The binder covers a surface of sarcosine oxidase subunit gamma, from Alphaproteobacteria, formed by short strands, neighbouring loops and part of a helix. Several arginines lie there among serines, valines and aromatic residues.

Target sequence: MADLHAPATRSGTPGYRRLSLRLRPESAPPALAGLPLPRETGAVSDRAGLAILTLGPGEWLLIGEPGAVPSVAAAGDALGALPHSAVDVSERQIGFTLSGPGAAEVLAAGCPLDLDSAAFPPGRATRTLFHKAEVVLWRQAADRFHIEVWRSFAPYAAALIDQAIADESFRRDM

Starting minibinder: GREELEAFVREIEQAFEGLNPAELKAVHDQYVAEIQQAYREIYKKGIYSPEDIERLAFLNRAEDALQDLYVDALSAQ

Backbone model:
């Protein structure tokens, strides 16, 4: 039976593709794959099943549904002679979606980031930690987060997210 | 832990700084292939040991550093 009082629900992102992209910041084109390629660290462009997360100067992670994320070859064709590195990391990472009114509280159990909406508003993404796991955290909405983690850490992260959900559920039922 | 990973990244940067773009691409691609092979080996085992997690952390950081070295080398041409 589903827990109707759960403060948050963790779900997967099956079939997601992932491209790690590096360019010199000053050489980056304004757009790629039909979306703006944001220059500001933490900015996100997302539409139609593709998200482009700016993780640092000249560093992006493109994630999304099959067919929306360009292949290494397609990215290279679009970039032409621009110096770049593009690596398909679809098999290297796992994504979770964490949704619900308690999602930020659940993450706070292991994430050092200030998750207040003023400090980390919807539309932002950053590298951070969840316990020992290095993650990319994207706040999609006030109570919805996408979490990217190296595949090797995925069972660890999933178990601790689920434990944090249970802990938050207990705290709320008191 | 993190200090060891950071020291390793500096070793990678020191070891491969100054290589030309073709050499850096080749080294980078070797790390990409090793990461892929490591995941295939672990998939056959069905579990991730602490040693597997640490090895993959080091490999991922090396690959990441080599992406930057490669882009820098291409840009210097």

All structures are predicted, and every outcome rests on a computed assessment of the interface, not a measurement. Each design edits the reference, meaning the best design so far. Residues are the binder's unless marked as the target's.

## Design 1

Problem: On helix 3, D64 forms a salt bridge with target R22, and Q67 hydrogen-bonds to target S20 and S85. What does D64R+Q67W do?

Solution: It ranks far worse and is dropped. The binder shifts, and W67 packs without those hydrogen bonds. R64 pairs with target E59 but sits near target R22 and R127, which probably repel it.

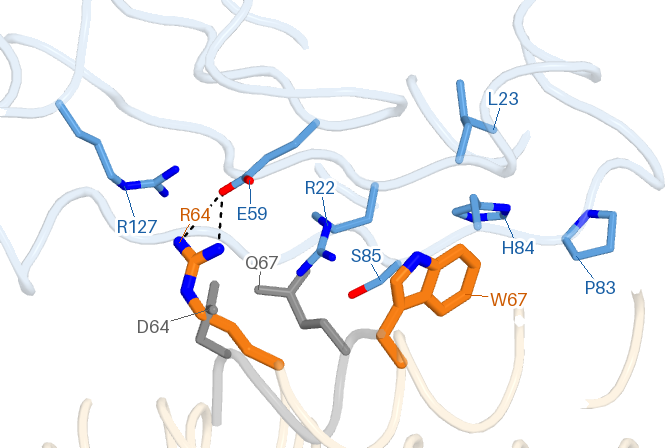
D64R+Q67W, with old side chains gray and new ones orange, beside target R22, E59, S85 and R127 in blue. Throughout, dashed lines are the polar contacts of just the one model drawn; the text follows the consensus of the predictions, so the two can differ.

## Design 2

Problem: Earlier in helix 3, I53 touches target S152 and F153, and N60 rests on target W150. How does I53V+N60W fare?

Solution: It ranks about the same, so the reference stays. In a shifted pose, W60 adds target V87, V89 and R92, while V53 loses target F153. Gains and losses may cancel.

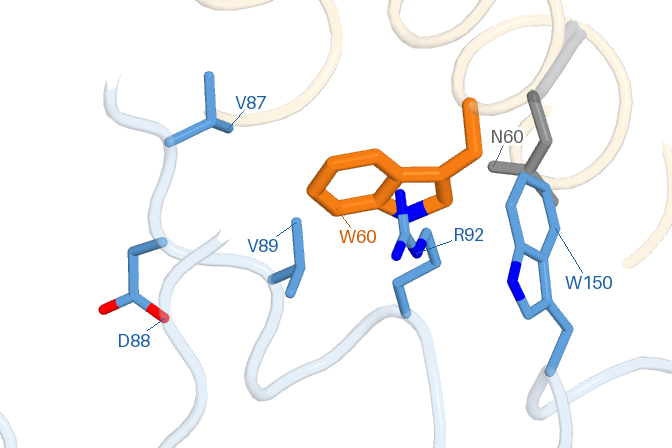
N60W with target V87, V89, R92 and W150.

## Design 3

Problem: R61 and E63 pair with target E134 and R92 respectively, while Q67 bonds to the target serines. What follows from R61Y+E63I+Q67M?

Solution: The ranking hardly moves, and the edits are set aside. Y61 and I63 make little contact, and M67 meets target L23 and H84. The binder sits differently, perhaps compensating for the lost polar bonds.

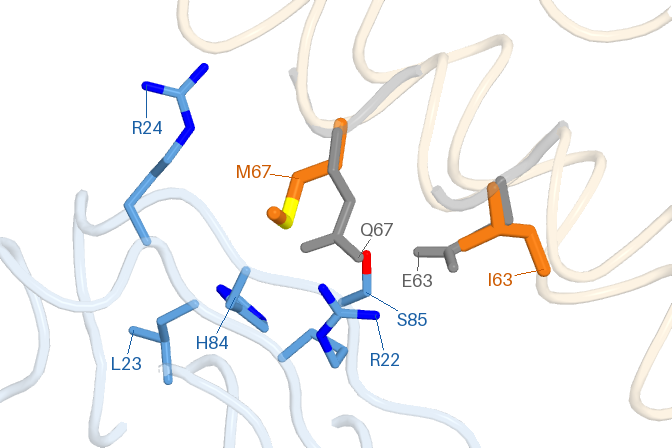
E63I+Q67M near target L23, H84 and S85, with the old binder laid onto the new pose.

## Design 4

Problem: V32 on helix 2 grazes target V87 and R92, and S75, late in helix 3, touches target R24. What about V32Q+S75A?

Solution: The modelled interaction gets stronger, making this the reference. A75 adds target P83, while Q32 only brushes target V87 and D88. Alanine may suit the nonpolar proline ring and favor the helix, though neither edit is tested alone.

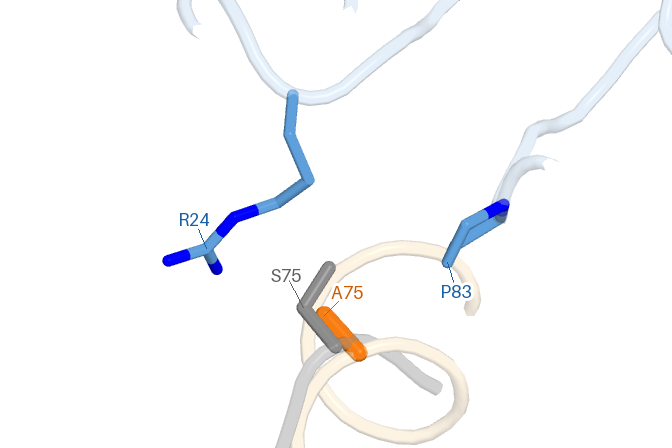
S75A beside target R24 and P83.

## Design 5

Problem: N60 now lies against target R92 and W150, and D72 on helix 3 pairs with target R24. How does N60Q+D72Q compare?

Solution: It ranks worse and is discarded. Q60 retains only target W150, and Q72 has no lasting partner. Neutralizing an acid that faces arginine is a plausible cost.

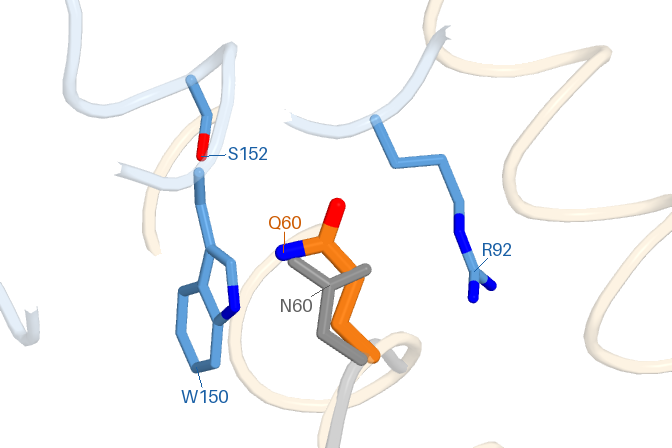
N60Q with target R92, W150 and S152.

## Design 6

Problem: Q32 skims target V87 and D88, while I53 contacts target S152 and F153. What comes of Q32K+I53S?

Solution: The modelled interaction weakens, so the reference holds. K32 and S53 hydrogen-bond to the backbone of target D88 and S152 respectively, and S53 still touches target F153. These bonds may not repay the cost of taking polar groups out of water.

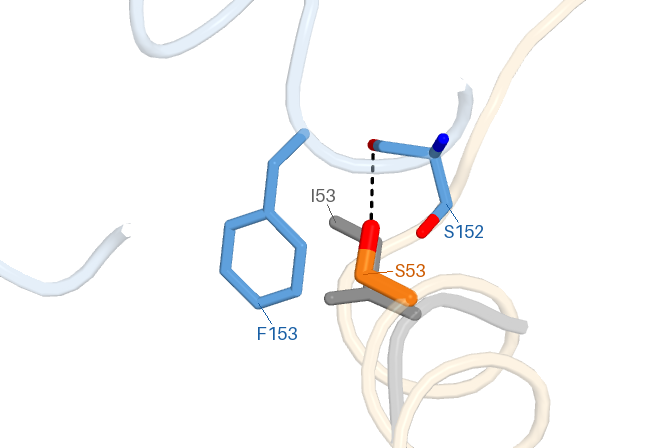
I53S beside target S152 and F153.

## Design 7

Problem: R2 on helix 1 touches target L129, and E63 forms a salt bridge with target R92. Where does R2K+E63N rank?

Solution: It ranks worse and is not kept. Neither new residue holds a steady contact, so the likely cost is losing interactions with nothing to replace them.

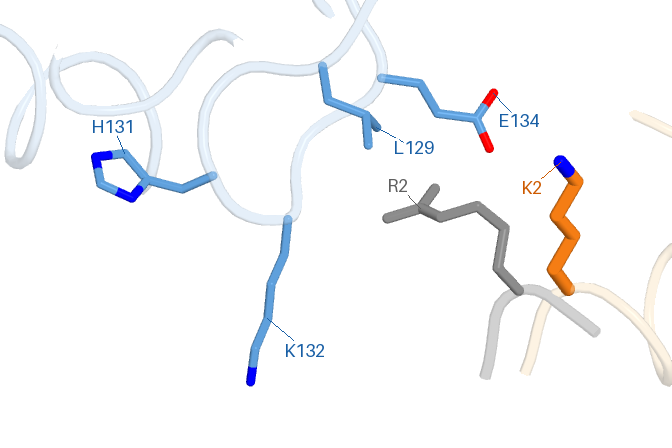
R2K near target L129, H131, K132 and E134.

## Design 8

Problem: Y39 on helix 2 leans on target R151, and V71 on helix 3 nestles among target R22, L23, R24, H84 and S85. What happens with Y39A+V71A?

Solution: The design ranks far worse and is dropped. The binder cannot be placed reliably, so its contacts are unknown. Trimming both side chains presumably removes important packing.

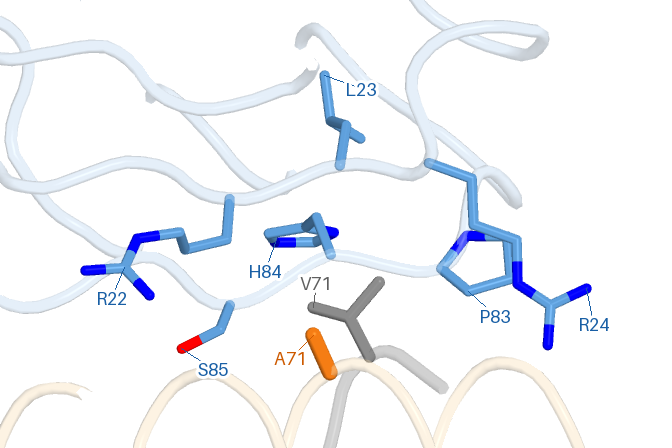
V71A with target R22, L23, R24, H84 and S85.

## Design 9

Problem: Y39 contacts target R151, and A75 contacts target R24 and P83. What is the effect of Y39T+A75E?

Solution: The modelled interaction gets much weaker, leaving the reference in place. T39 touches target S152 instead, and E75 keeps the same neighbours without forming a salt bridge. The lost ring or the unpaired charge could be responsible.

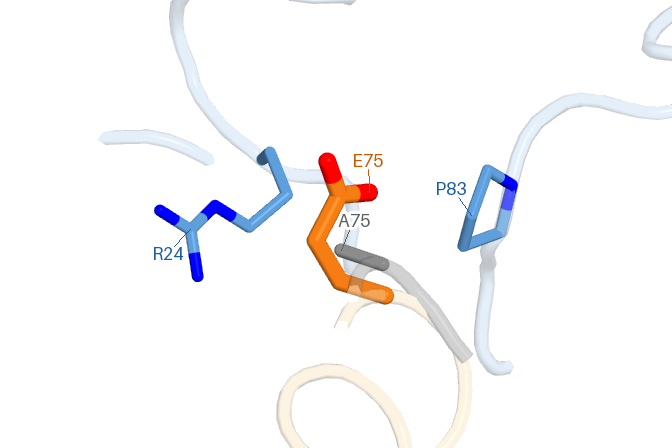
A75E beside target R24 and P83.

## Design 10

Problem: R61 pairs with target E134 and touches target W150, while V71 and A75 cover the patch around target R24. How does R61K+V71A+A75D do?

Solution: It ranks far worse and is discarded, with no dependable pose. Both designs containing V71A behave this way, suggesting that position 71 needs bulk, although other edits accompany it each time.

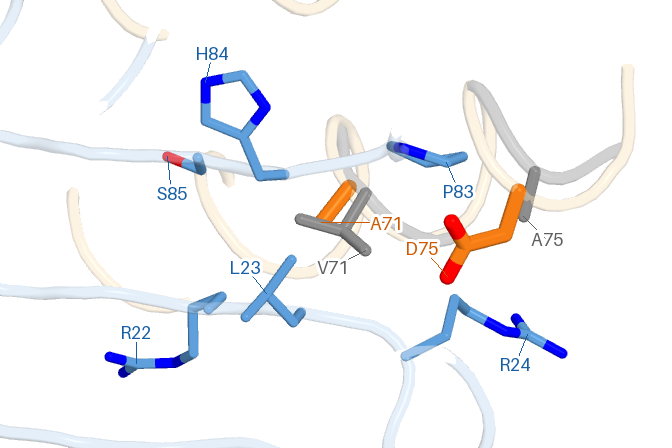
V71A+A75D laid onto the earlier design's pose, near target R22, R24, P83 and S85.

## Design 11

Problem: V71 spans target R22 to R24, H84 and S85, and A75 reaches target R24 and P83. What does V71W+A75V change?

Solution: The ranking is essentially level, and the reference stays. W71 keeps valine's partners and adds target P83, which V75 loses. The patch apparently has room for a larger hydrophobic residue.

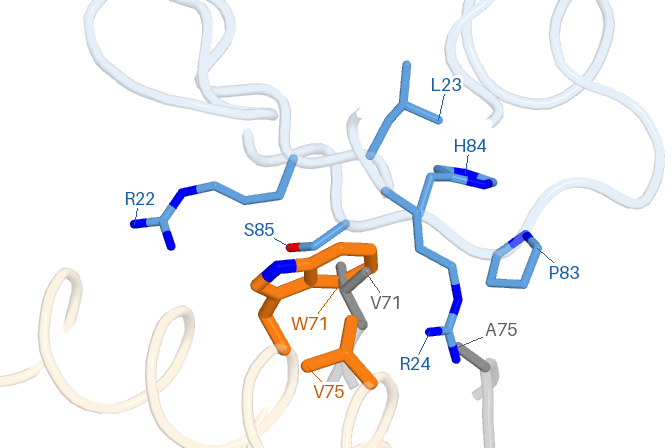
V71W+A75V with target R22, R24, P83 and H84.

## Design 12

Problem: D64 pairs with target R22, and Q67 hydrogen-bonds to target S20 and S85. What results from D64Y+Q67Y?

Solution: It ranks far worse and is not carried forward. No trustworthy placement emerges. As in design 1, bulky replacements probably disrupt a closely fitted polar network.

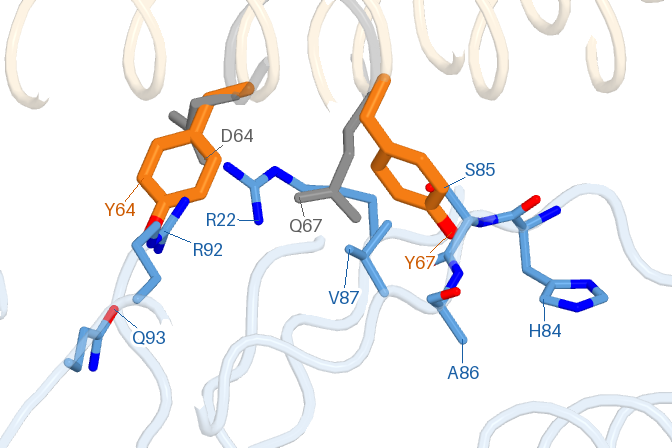
D64Y+Q67Y laid onto the earlier design's pose, near target R22, S85, V87 and R92.

## Design 13

Problem: E63 pairs with target R92, and A75 sits against target R24 and P83. How does E63L+A75Y fare?

Solution: It ranks better and becomes the reference. L63 packs against target R92, while Y75 adds target S27 and a hydrogen bond to the backbone of target P83. Either edit may help, and nonpolar packing seems able to replace this salt bridge.

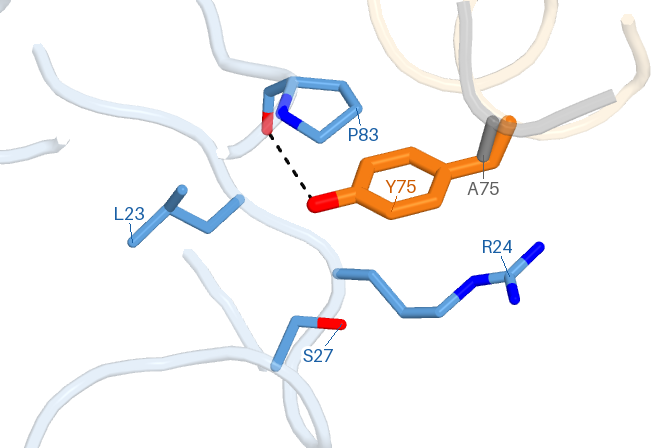
A75Y with target L23, R24, S27 and P83.

## Design 14

Problem: On helix 2, Q32 now grazes target R92 and Y43 has no steady partner, while Y75 contacts target R24, S27 and P83. What does Q32V+Y43W+Y75A do?

Solution: The modelled interaction gets much stronger, giving a new reference. W43 lies against target E91, R92 and R151, V32 meets target V87, and A75 keeps target R24 and P83. H28 and Q36 also gain hydrogen bonds. Tryptophan's broad ring may help seat helix 2, but its share is not isolated.

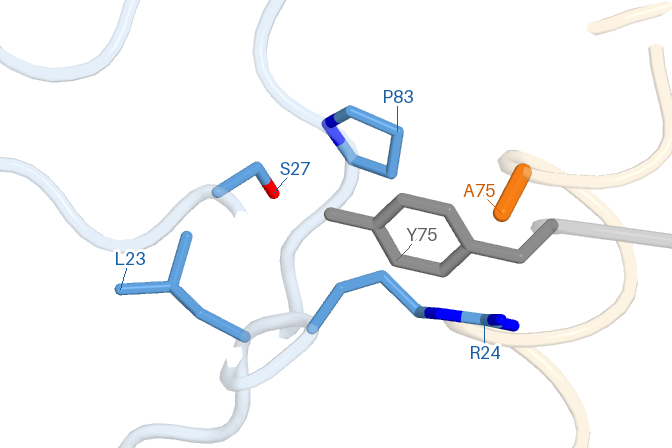
Y75A beside target L23, R24, S27 and P83.

## Design 15

Problem: N60 touches target W150, while D64 and D72 pair with target R22 and R24 respectively. What about N60H+D64E+D72E?

Solution: It ranks far worse and is dropped. H60 adds a hydrogen bond to target S152 and E72 keeps its salt bridge, but E64 switches its bridge to target R127, and helix 2 loses contacts. The longer acid at 64 may fit poorly despite its unchanged charge.

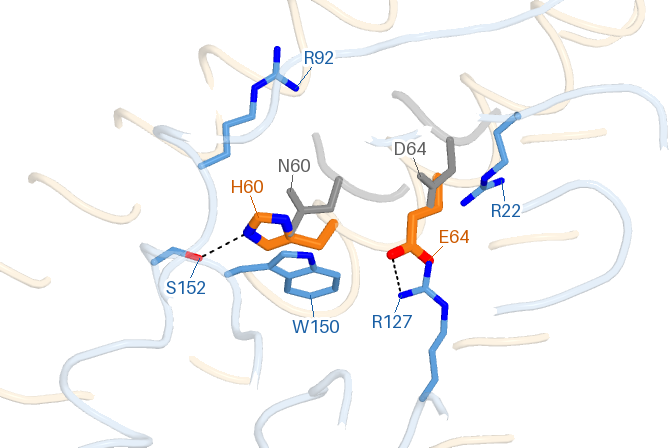
N60H+D64E with target R22, R127, W150 and S152.

## What the predictions favor

Design 14 is the best overall, ranking far better than the start with a confidently predicted interface. Its net edits are Y43W+E63L+S75A.

Final sequence: GREELEAFVREIEQAFEGLNPAELKAVHDQYVAEIQQAYREIWKKGIYSPEDIERLAFLNRALDALQDLYVDALAAQ

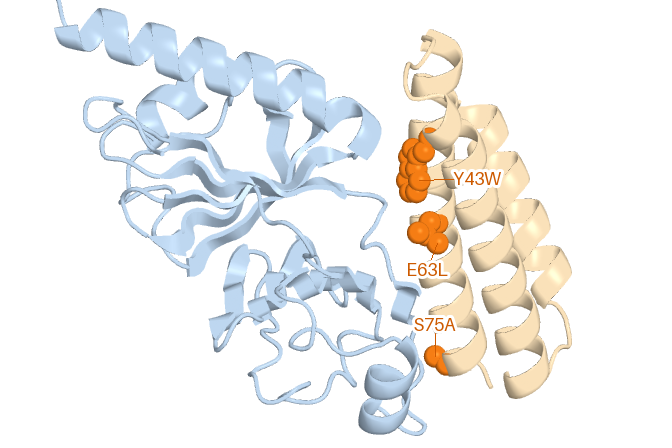
The final complex, with the target pale blue, the binder pale orange and side chains that differ from the start as orange spheres.

On helix 3, the predictions favor short acids facing arginines: D64 and D68 at target R22, and D72 at target R24. Q67 supplies hydrogen bonds to target S20 and S85, and position 71 suits a hydrophobic residue of valine's size or larger. I53 and N60 cover target F153 and W150. Position 63 accepts leucine, and alanine suffices at 75.

On helix 2, they favor aromatic Y39 and W43 around target R92 and valine at 32 against target V87. H28, Q36 and R40 add polar links to target S85, D88 and E91.

Because edits always come in groups, the cautions are inferences. The predictions disfavor replacing D64, even with glutamate, putting aromatics at 67, shrinking Y39 or V71, and placing an acid at 75.